Substitutions in a minibinder against a DUF2087 domain-containing protein

Target, a DUF2087 domain-containing protein: MTLDFDRDRETVFEKHRRNDSMPGNSALKLLVLEELLDREFEVGEVYENDEFTRRIGEHFAEPIHLRRELVNFGYARYDNRENEYEVRTLELSEADVRANSHLERHAKDLGVLE

Starting binder: PPRPSALSVMLNLKIEEIKGDPEKSDRFLAFFQRLARAALEDDGDADASEFYASIKDRVYEQLREYAAQ

Here is the predicted structure of the unmutated complex.
């Protein structure tokens, strides 16, 4: 790990929390999502749908959209049978990035994939 | 040590691929300069523009540090 985005995460998160919109830019969006996870959730914990959504909603106006993005990017896993969300990780691995089509598209936009 | 981020993982994958190749390194850095310009001119997003420019500088420092070894 060689690059440090901790200050960037805090700055972008505080700018966008309590607003109607996440950053439109995908790189900034990832930073905001990761800061949200760090503030509100614990790895390996399982949350009922309403509680998971409520925690996101303390910071952002569109918690259902953000909840979907957390699952799409691989930070959380949805259990349809129990209507619950498990926080899988606060950090995505190289394998996660390579296996996830949402992250793959973003990585191509950043020029990091060929 | 800094907290991990998906962006750090993505950028490190690319840095490992291009370090030691000056032409690829220059193209990647130029790409981020173009991203910063586009974010401002096309989207009006000064925050994204400044962020992309800062990524370029941070990547440059990593590549320069490798070359000095």
């Amino acid at each position: 790990m060689t690059l440090d985005f901790d200050r960037d995460r805090e700055t972008v998160f505080e700018k966008h929390r309590r607003n109607d919109s996440m950053p439109g830019n995908s790189a900034l969006k990832l930073l905001v999502l990761e800061e949200l996870l760090d503030r509100e959730f614990e790895v390996g914990e399982v949350y009922e749908n309403d509680e998971f959504t409520r925690r996101i909603g303390e910071h952002f106006a569109e918690p259902i959209h953000l909840r979907r993005e957390l699952v799409n990017f691989g930070y959380a896993r949805y259990d349809n049978r129990e209507n619950e969300y498990e926080v899988r990780t606060l950090e995505l691995s190289e394998a996660d990035v390579r296996a996830n089509s949402h992250l793959e598209r973003h990585a191509k936009d950043l020029g990091v994939l060929e | 040590p800094p907290r991990p981020s998906a962006l750090s993982v993505m950028l490190n994958l690319k840095i490992e691929e291009i370090k030691g190749d000056p032409e690829k390194s220059d193209r990647f850095l130029a790409f981020f300069q173009r991203l910063a310009r586009a974010a401002l001119e096309d989207d009006g997003d000064a925050d994204a523009s400044e962020f992309y420019a800062s990524i370029k500088d941070r990547v440059y420092e990593q590549l320069r540090e490798y070359a000095a070894q």

All structures and binding outcomes here were predicted from computer-generated interfaces rather than measured.

Trial 1 made L13→H/E17→D/L35→V/R58→M in the starting binder, and predicted affinity fell sharply. Binder R58 had formed a salt bridge with target D8, hydrogen-bonded to the target's D4 backbone and rested against its F5. Methionine can supply neither polar interaction, a plausible cost, but the variant could not be placed reliably and no single substitution could be blamed.

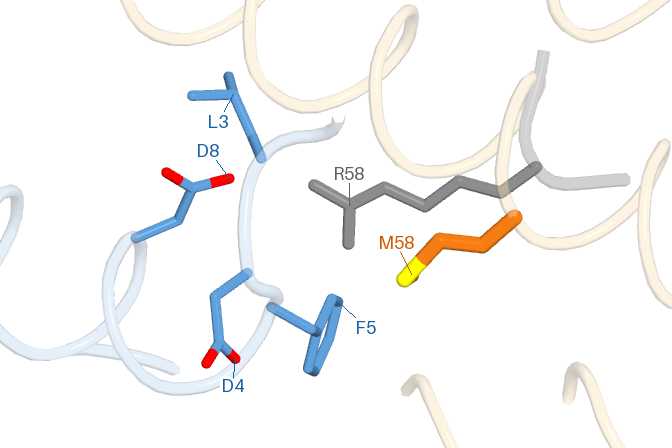
R58→M near target D4, F5 and D8, with the old side chain gray, the new one orange and target residues blue. Throughout, dashed lines are the polar contacts of just the one model drawn; the discussion ignores those that don't recur across predictions.

Trial 2 introduced P4→K/V9→I/M10→L/F51→L, which ranked better and became the running best. In the binder's opening loop, K4 made a backbone hydrogen bond to target E91. On the first helix, I9 kept valine's contact with target E94 and also reached S93 and V97, while L10 held target V97 and A107 and traded L103, H106 and V112 for L110. On the third helix, L51 retained target F5, A27, L28 and L31 but left the charged D8. Aliphatic side chains may have fitted these largely nonpolar surfaces better, though the credit belonged to the set.

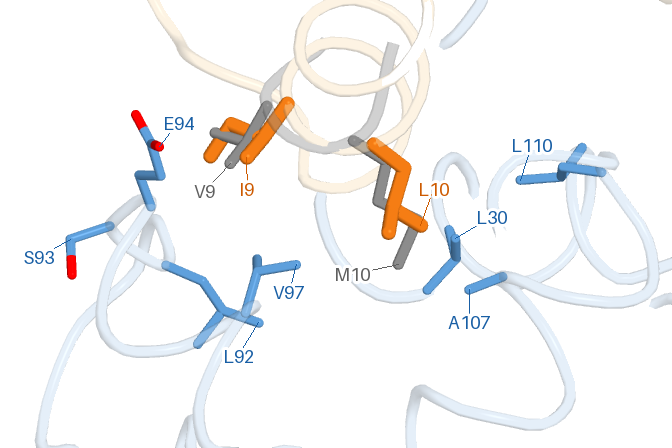
M10→L and V9→I with target S93, E94, V97, A107 and L110.

Trial 3 tried R3→Y/A6→W/E17→F/I55→F and ranked far worse, with no dependable binding arrangement. Binder R3 had formed salt bridges with target D6, E35 and D38, an acidic patch whose charge tyrosine cannot offset. Tryptophan may also have been too large where binder A6 lay against target L30.

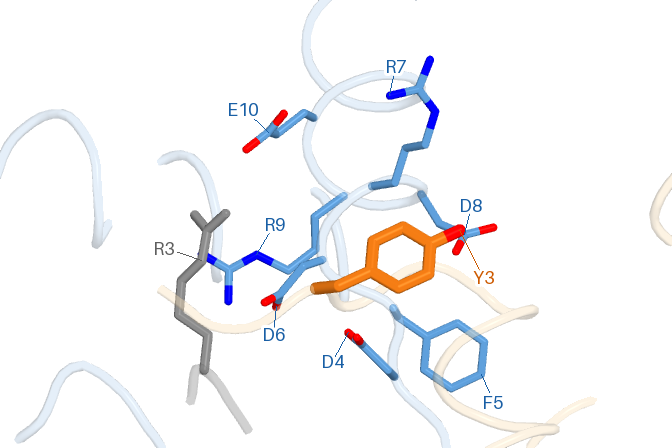
R3→Y near target D6 and R9, overlaid on the earlier pose.

In trial 4, S5→H/K14→Y/F32→R/Y52→T was predicted to be severely damaging. The model could not settle on a complex, leaving the old contacts as the only guide. Arginine brought charge to where binder F32 had met the nonpolar target L110, and threonine was probably too short to preserve binder Y52's hydrogen bond to target N25.

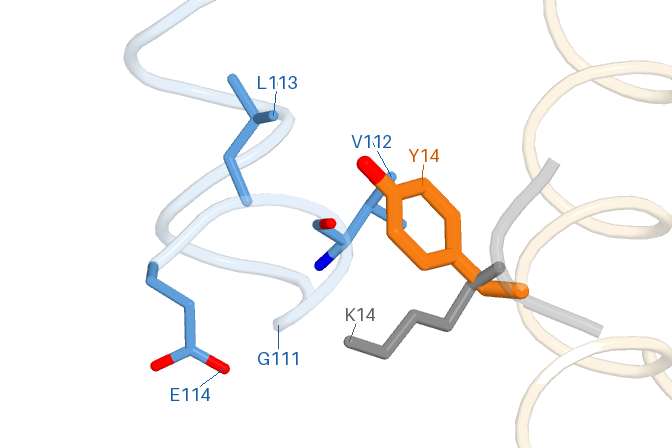
K14→Y beside target G111 and V112, overlaid on the earlier pose.

Trial 5 combined S5→R/I9→F/L13→G/F31→L and came out far behind in the prediction, its placement uncertain. Binder L13 had leaned on target E94, and glycine both removes that side chain and tends to destabilize a helix. Shrinking binder F31 may also have loosened its fit against target L110 and G111.

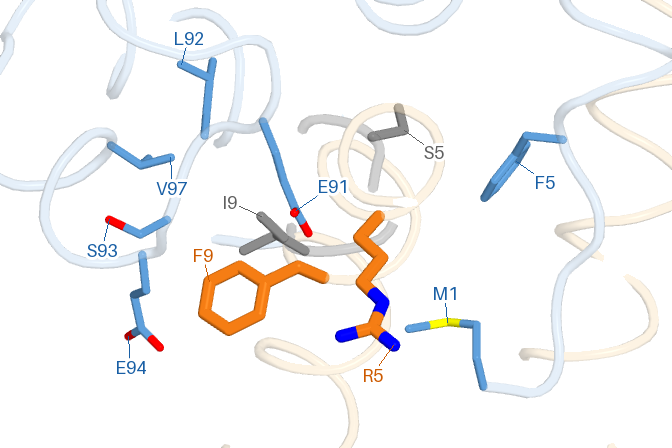
I9→F and S5→R with target F5, S93, E94 and V97.

With L10→K/K14→Q in trial 6, predicted affinity dropped steeply and no reliable complex emerged. Binder L10 had nestled among target V97, A107 and L110, while binder K14 had touched target V112. Burying a charge among nonpolar groups is costly because it loses its water without gaining a partner, so lysine at 10 was the likelier culprit.

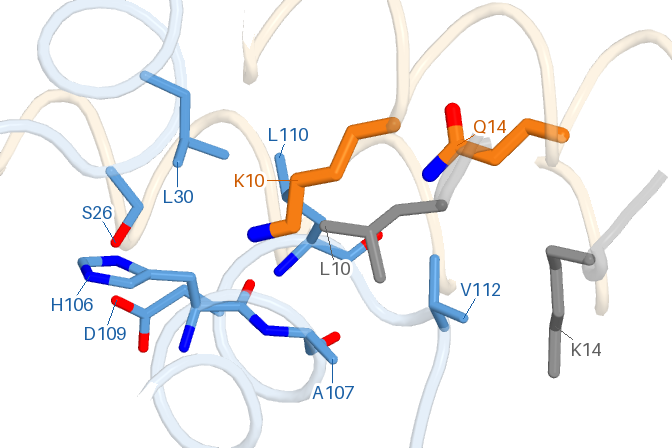
L10→K and K14→Q near target A107, L110 and V112, overlaid on the earlier pose.

Trial 7 paired S8→A/R58→H and ranked much worse. Binder S8 had hydrogen-bonded to the backbone of target L3, and R58 had engaged target D4 and D8. Both replacements merely rested against target L3, giving up those polar interactions and their contact with target F5. This suggested that the target's N-terminal stretch needs polar anchoring as well as nonpolar cover.

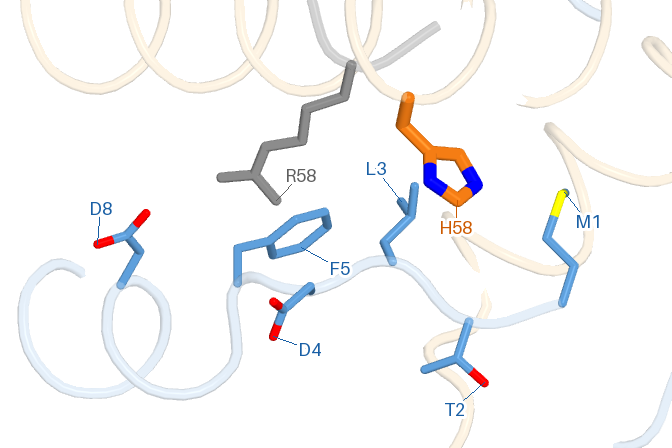
R58→H with target L3, D4, F5 and D8.

Trial 8 tested S5→W/R58→N, which fell far behind in the prediction and could not be positioned with confidence. Binder S5 had only grazed target F5, L31 and E34, but slight contact need not mean room for tryptophan. Asparagine, like methionine and histidine before it, lacked the reach and full charge of binder R58 toward target D8.

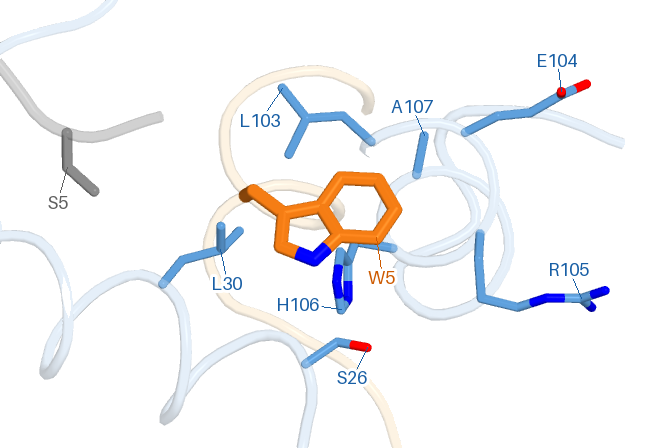
S5→W near target L30, L103 and H106, overlaid on the earlier pose.

For L7→M/L10→K/D45→N/R58→F in trial 9, the predicted loss of affinity was large, and the binding arrangement was unresolved. The set repeated two suspects: lysine facing target V97 and L110, and removal of the arginine that paired with target D8. It therefore said little about methionine at binder position 7 or asparagine at 45.

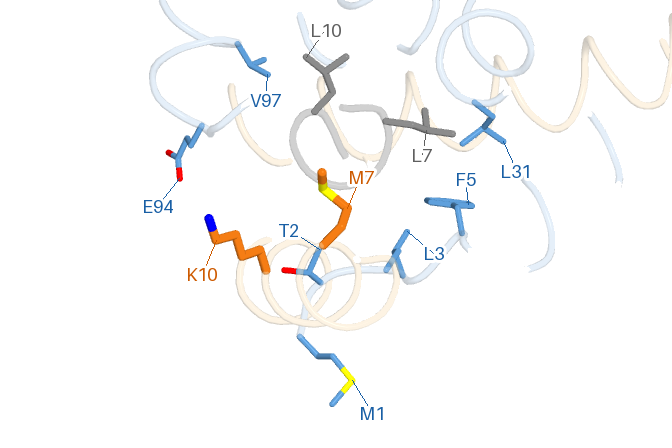
L7→M and L10→K near target F5, L31 and V97, overlaid on the earlier pose.

Trial 10 made L7→T/F32→L, which was predicted to be advantageous and became the running best, keeping the trial 2 substitutions. Binder L7 had lain against target F5, A27, L31 and L110, whereas T7 hydrogen-bonded to target H106. Binder L32 only brushed target L110, but binder Y52 gained contact with it, and binder L10 now reached target H106. A small polar side chain with a partner may have been worth more here than nonpolar bulk, although neither substitution was tested alone.

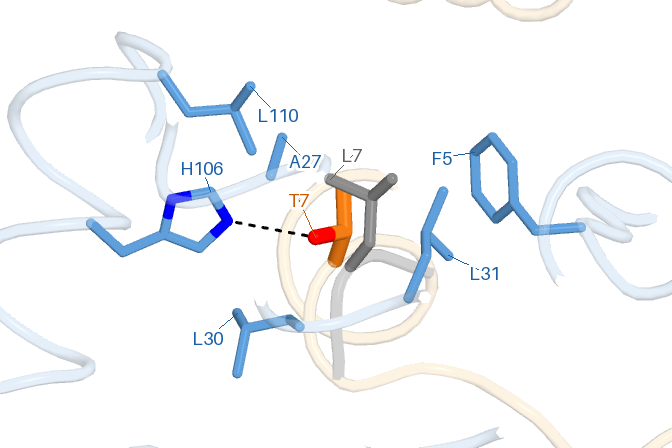
L7→T with target F5, A27, L31, H106 and L110.

In trial 11, S5→V/L51→I ranked far worse and gave no trustworthy placement. Binder L51 had fitted against target F5, A27, L28 and L31. Isoleucine branches nearer the backbone and may have fitted less well despite its equal size. However, every variant that replaced binder S5 had also fared badly, so valine was equally suspect.

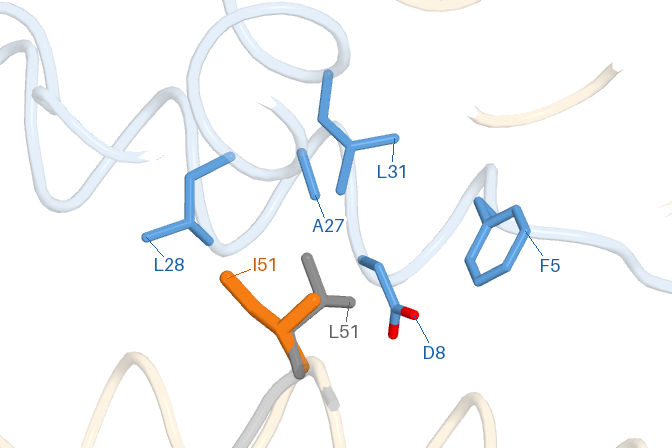
L51→I with target F5, A27, L28 and L31, overlaid on the earlier pose.

Trial 12 brought L32→K/D45→N/D47→E/Q62→I, and predicted affinity plunged, leaving the complex ill defined. Binder D47 had formed a salt bridge with target K15, and glutamate keeps the charge but shifts its position. Lysine at binder position 32, like arginine earlier, may have been unwelcome beside target L110.

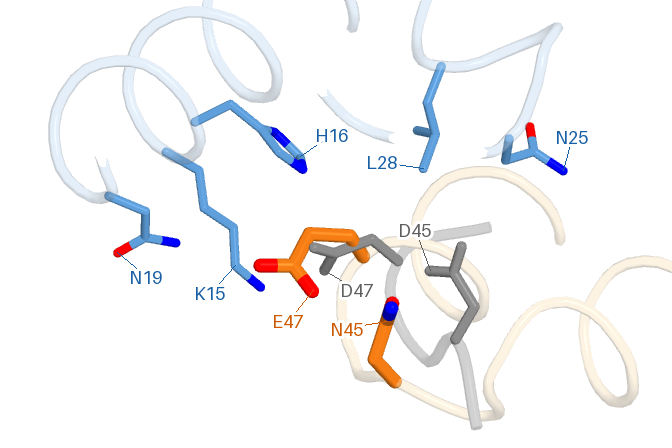
D47→E and D45→N near target K15, N25 and L28, overlaid on the earlier pose.

The set in trial 13, A6→G/I9→S/F31→Y/E61→L, was predicted to be very damaging. Binder Y31 added a hydrogen bond to the backbone of target D109, but G6 lost the backbone hydrogen bond to target E34, and S9 no longer covered target E94 and V97. Binder R3 also lost its salt bridge to target D38, and K4 its hydrogen bond to target E91. Loosening around the start of the first helix apparently outweighed the new bond. Binder position 61 made no lasting contact either way.

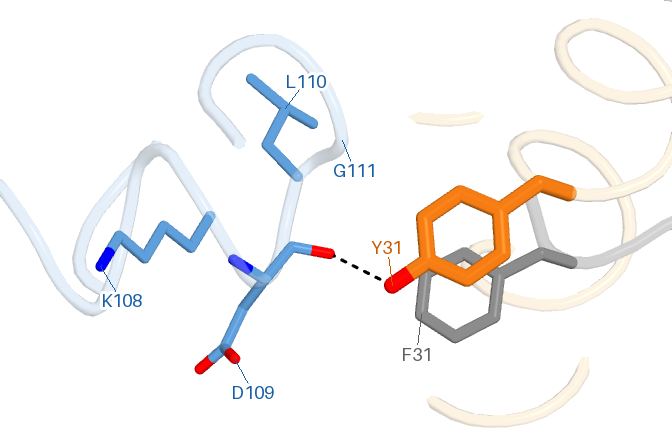
F31→Y with target D109, L110 and G111.

Trial 14 used L13→A/F31→Y/L32→V/A48→H and ranked much worse, without a credible model of the complex. Alanine shortened the side chain that had met target E94, while histidine may have crowded target N25 and L28, which binder A48 had touched. Tyrosine at 31 again came with other changes, so its own effect stayed unknown.

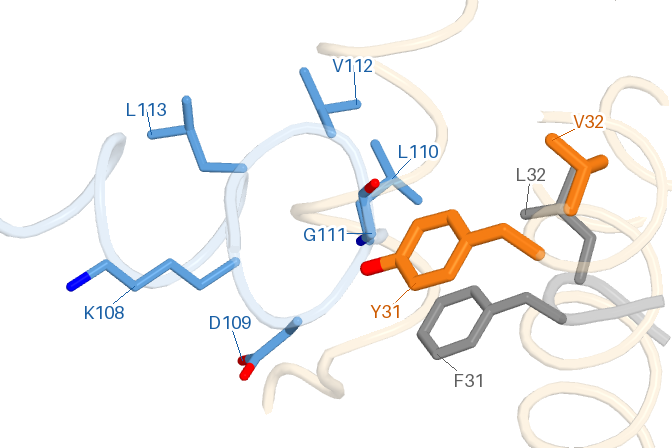
F31→Y and L32→V near target D109, L110 and G111, overlaid on the earlier pose.

Trial 15 changed K4→I/A48→G, and the variant came out far behind in the prediction, with its position in doubt. Glycine removed the methyl group facing target N25 and L28 and may have weakened the binder's third helix. Binder K4's hydrogen bond to target E91 involved backbone, so that contact did not readily explain a cost for isoleucine.

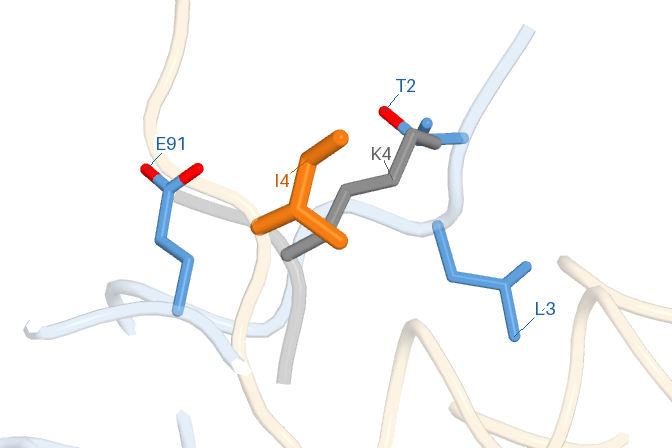
K4→I with target T2, L3 and E91.

After D47→M/A48→I in trial 16, predicted affinity fell heavily and no convincing arrangement was found. Methionine could not keep the salt bridge to target K15. Binder position 48 had now been made both larger and smaller in poorly ranked variants, consistent with an alanine-sized space by target N25 and L28.

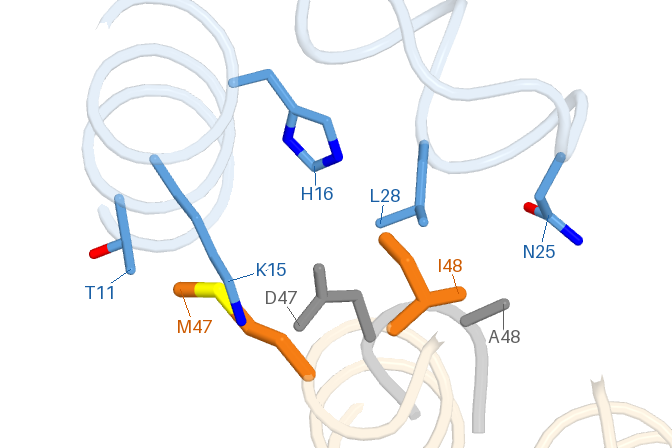
D47→M and A48→I near target K15, N25 and L28, overlaid on the earlier pose.

Trial 17 applied K4→I/N12→L/L51→F/E65→D, ranked far worse and could not be reliably placed. Phenylalanine at binder position 51 had been accommodated in the starting design, and binder N12 and E65 had only skimmed target L3 and M1, respectively. Isoleucine at 4 was shared with trial 15, but the contacts did not explain the loss.

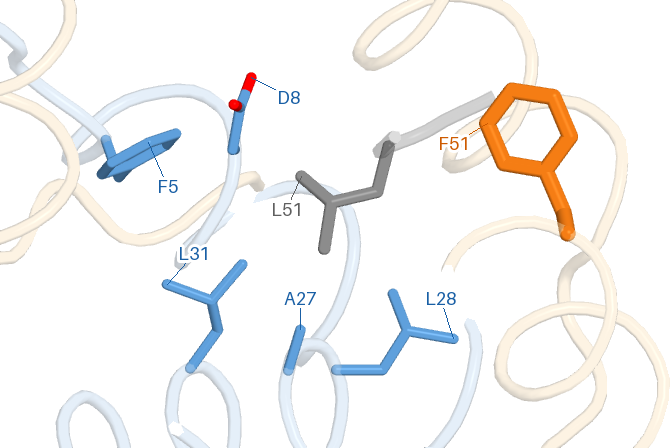
L51→F with target F5, A27, L28 and L31, overlaid on the earlier pose.

In trial 18, L35→Q/E65→A was predicted to be strongly damaging. Binder Q35 exchanged leucine's contact with target L110 for a hydrogen bond to the target's D109 backbone, and binder Y52 also lost target L110. A65 gave up only a faint touch on target M1. Reduced nonpolar cover from these positions seemed the likelier cause, although binder T7 gained contact with target L110.

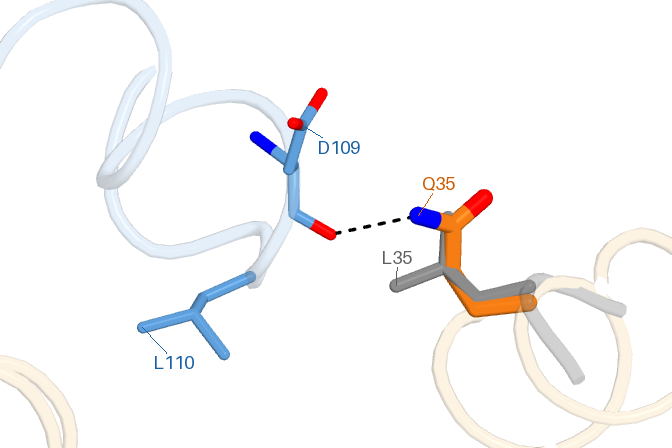
L35→Q with target D109 and L110.

The best design overall was that of trial 10, which carried P4→K/L7→T/V9→I/M10→L/F32→L/F51→L and ranked better than the start, with a confidently modelled interface.

Final binder: PPRKSATSILLNLKIEEIKGDPEKSDRFLAFLQRLARAALEDDGDADASELYASIKDRVYEQLREYAAQ

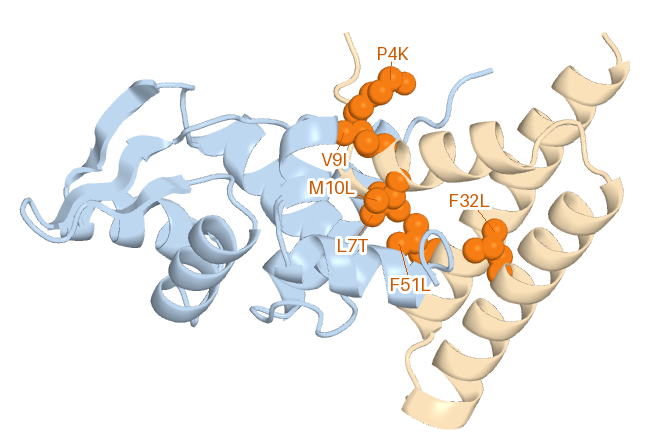
The final complex, with the target pale blue, the binder pale orange and side chains that differ from the start as orange spheres.

The predictions favored a binder that covers two nonpolar regions of this target. Binder I9, L10, F31 and L35 covered the region around target V97, A107 and L110, while L51 and I55 met target F5, with L51 extending to A27, L28 and L31. Binder L11 bridged the two. Around them, the favored design placed polar partners: R58 for target D4 and D8, S8 for the target's L3 backbone, T7 for target H106, R3 for target D38, D47 for target K15 and Y52 for target N25. Small residues were retained at binder positions 5, 6 and 48.

The predictions argued against charge at binder positions 10 and 32, glycine within the helices, replacing R58, and giving up nonpolar contact for a hydrogen bond to target D109. Since substitutions always came in groups, these preferences remain inferences about individual positions.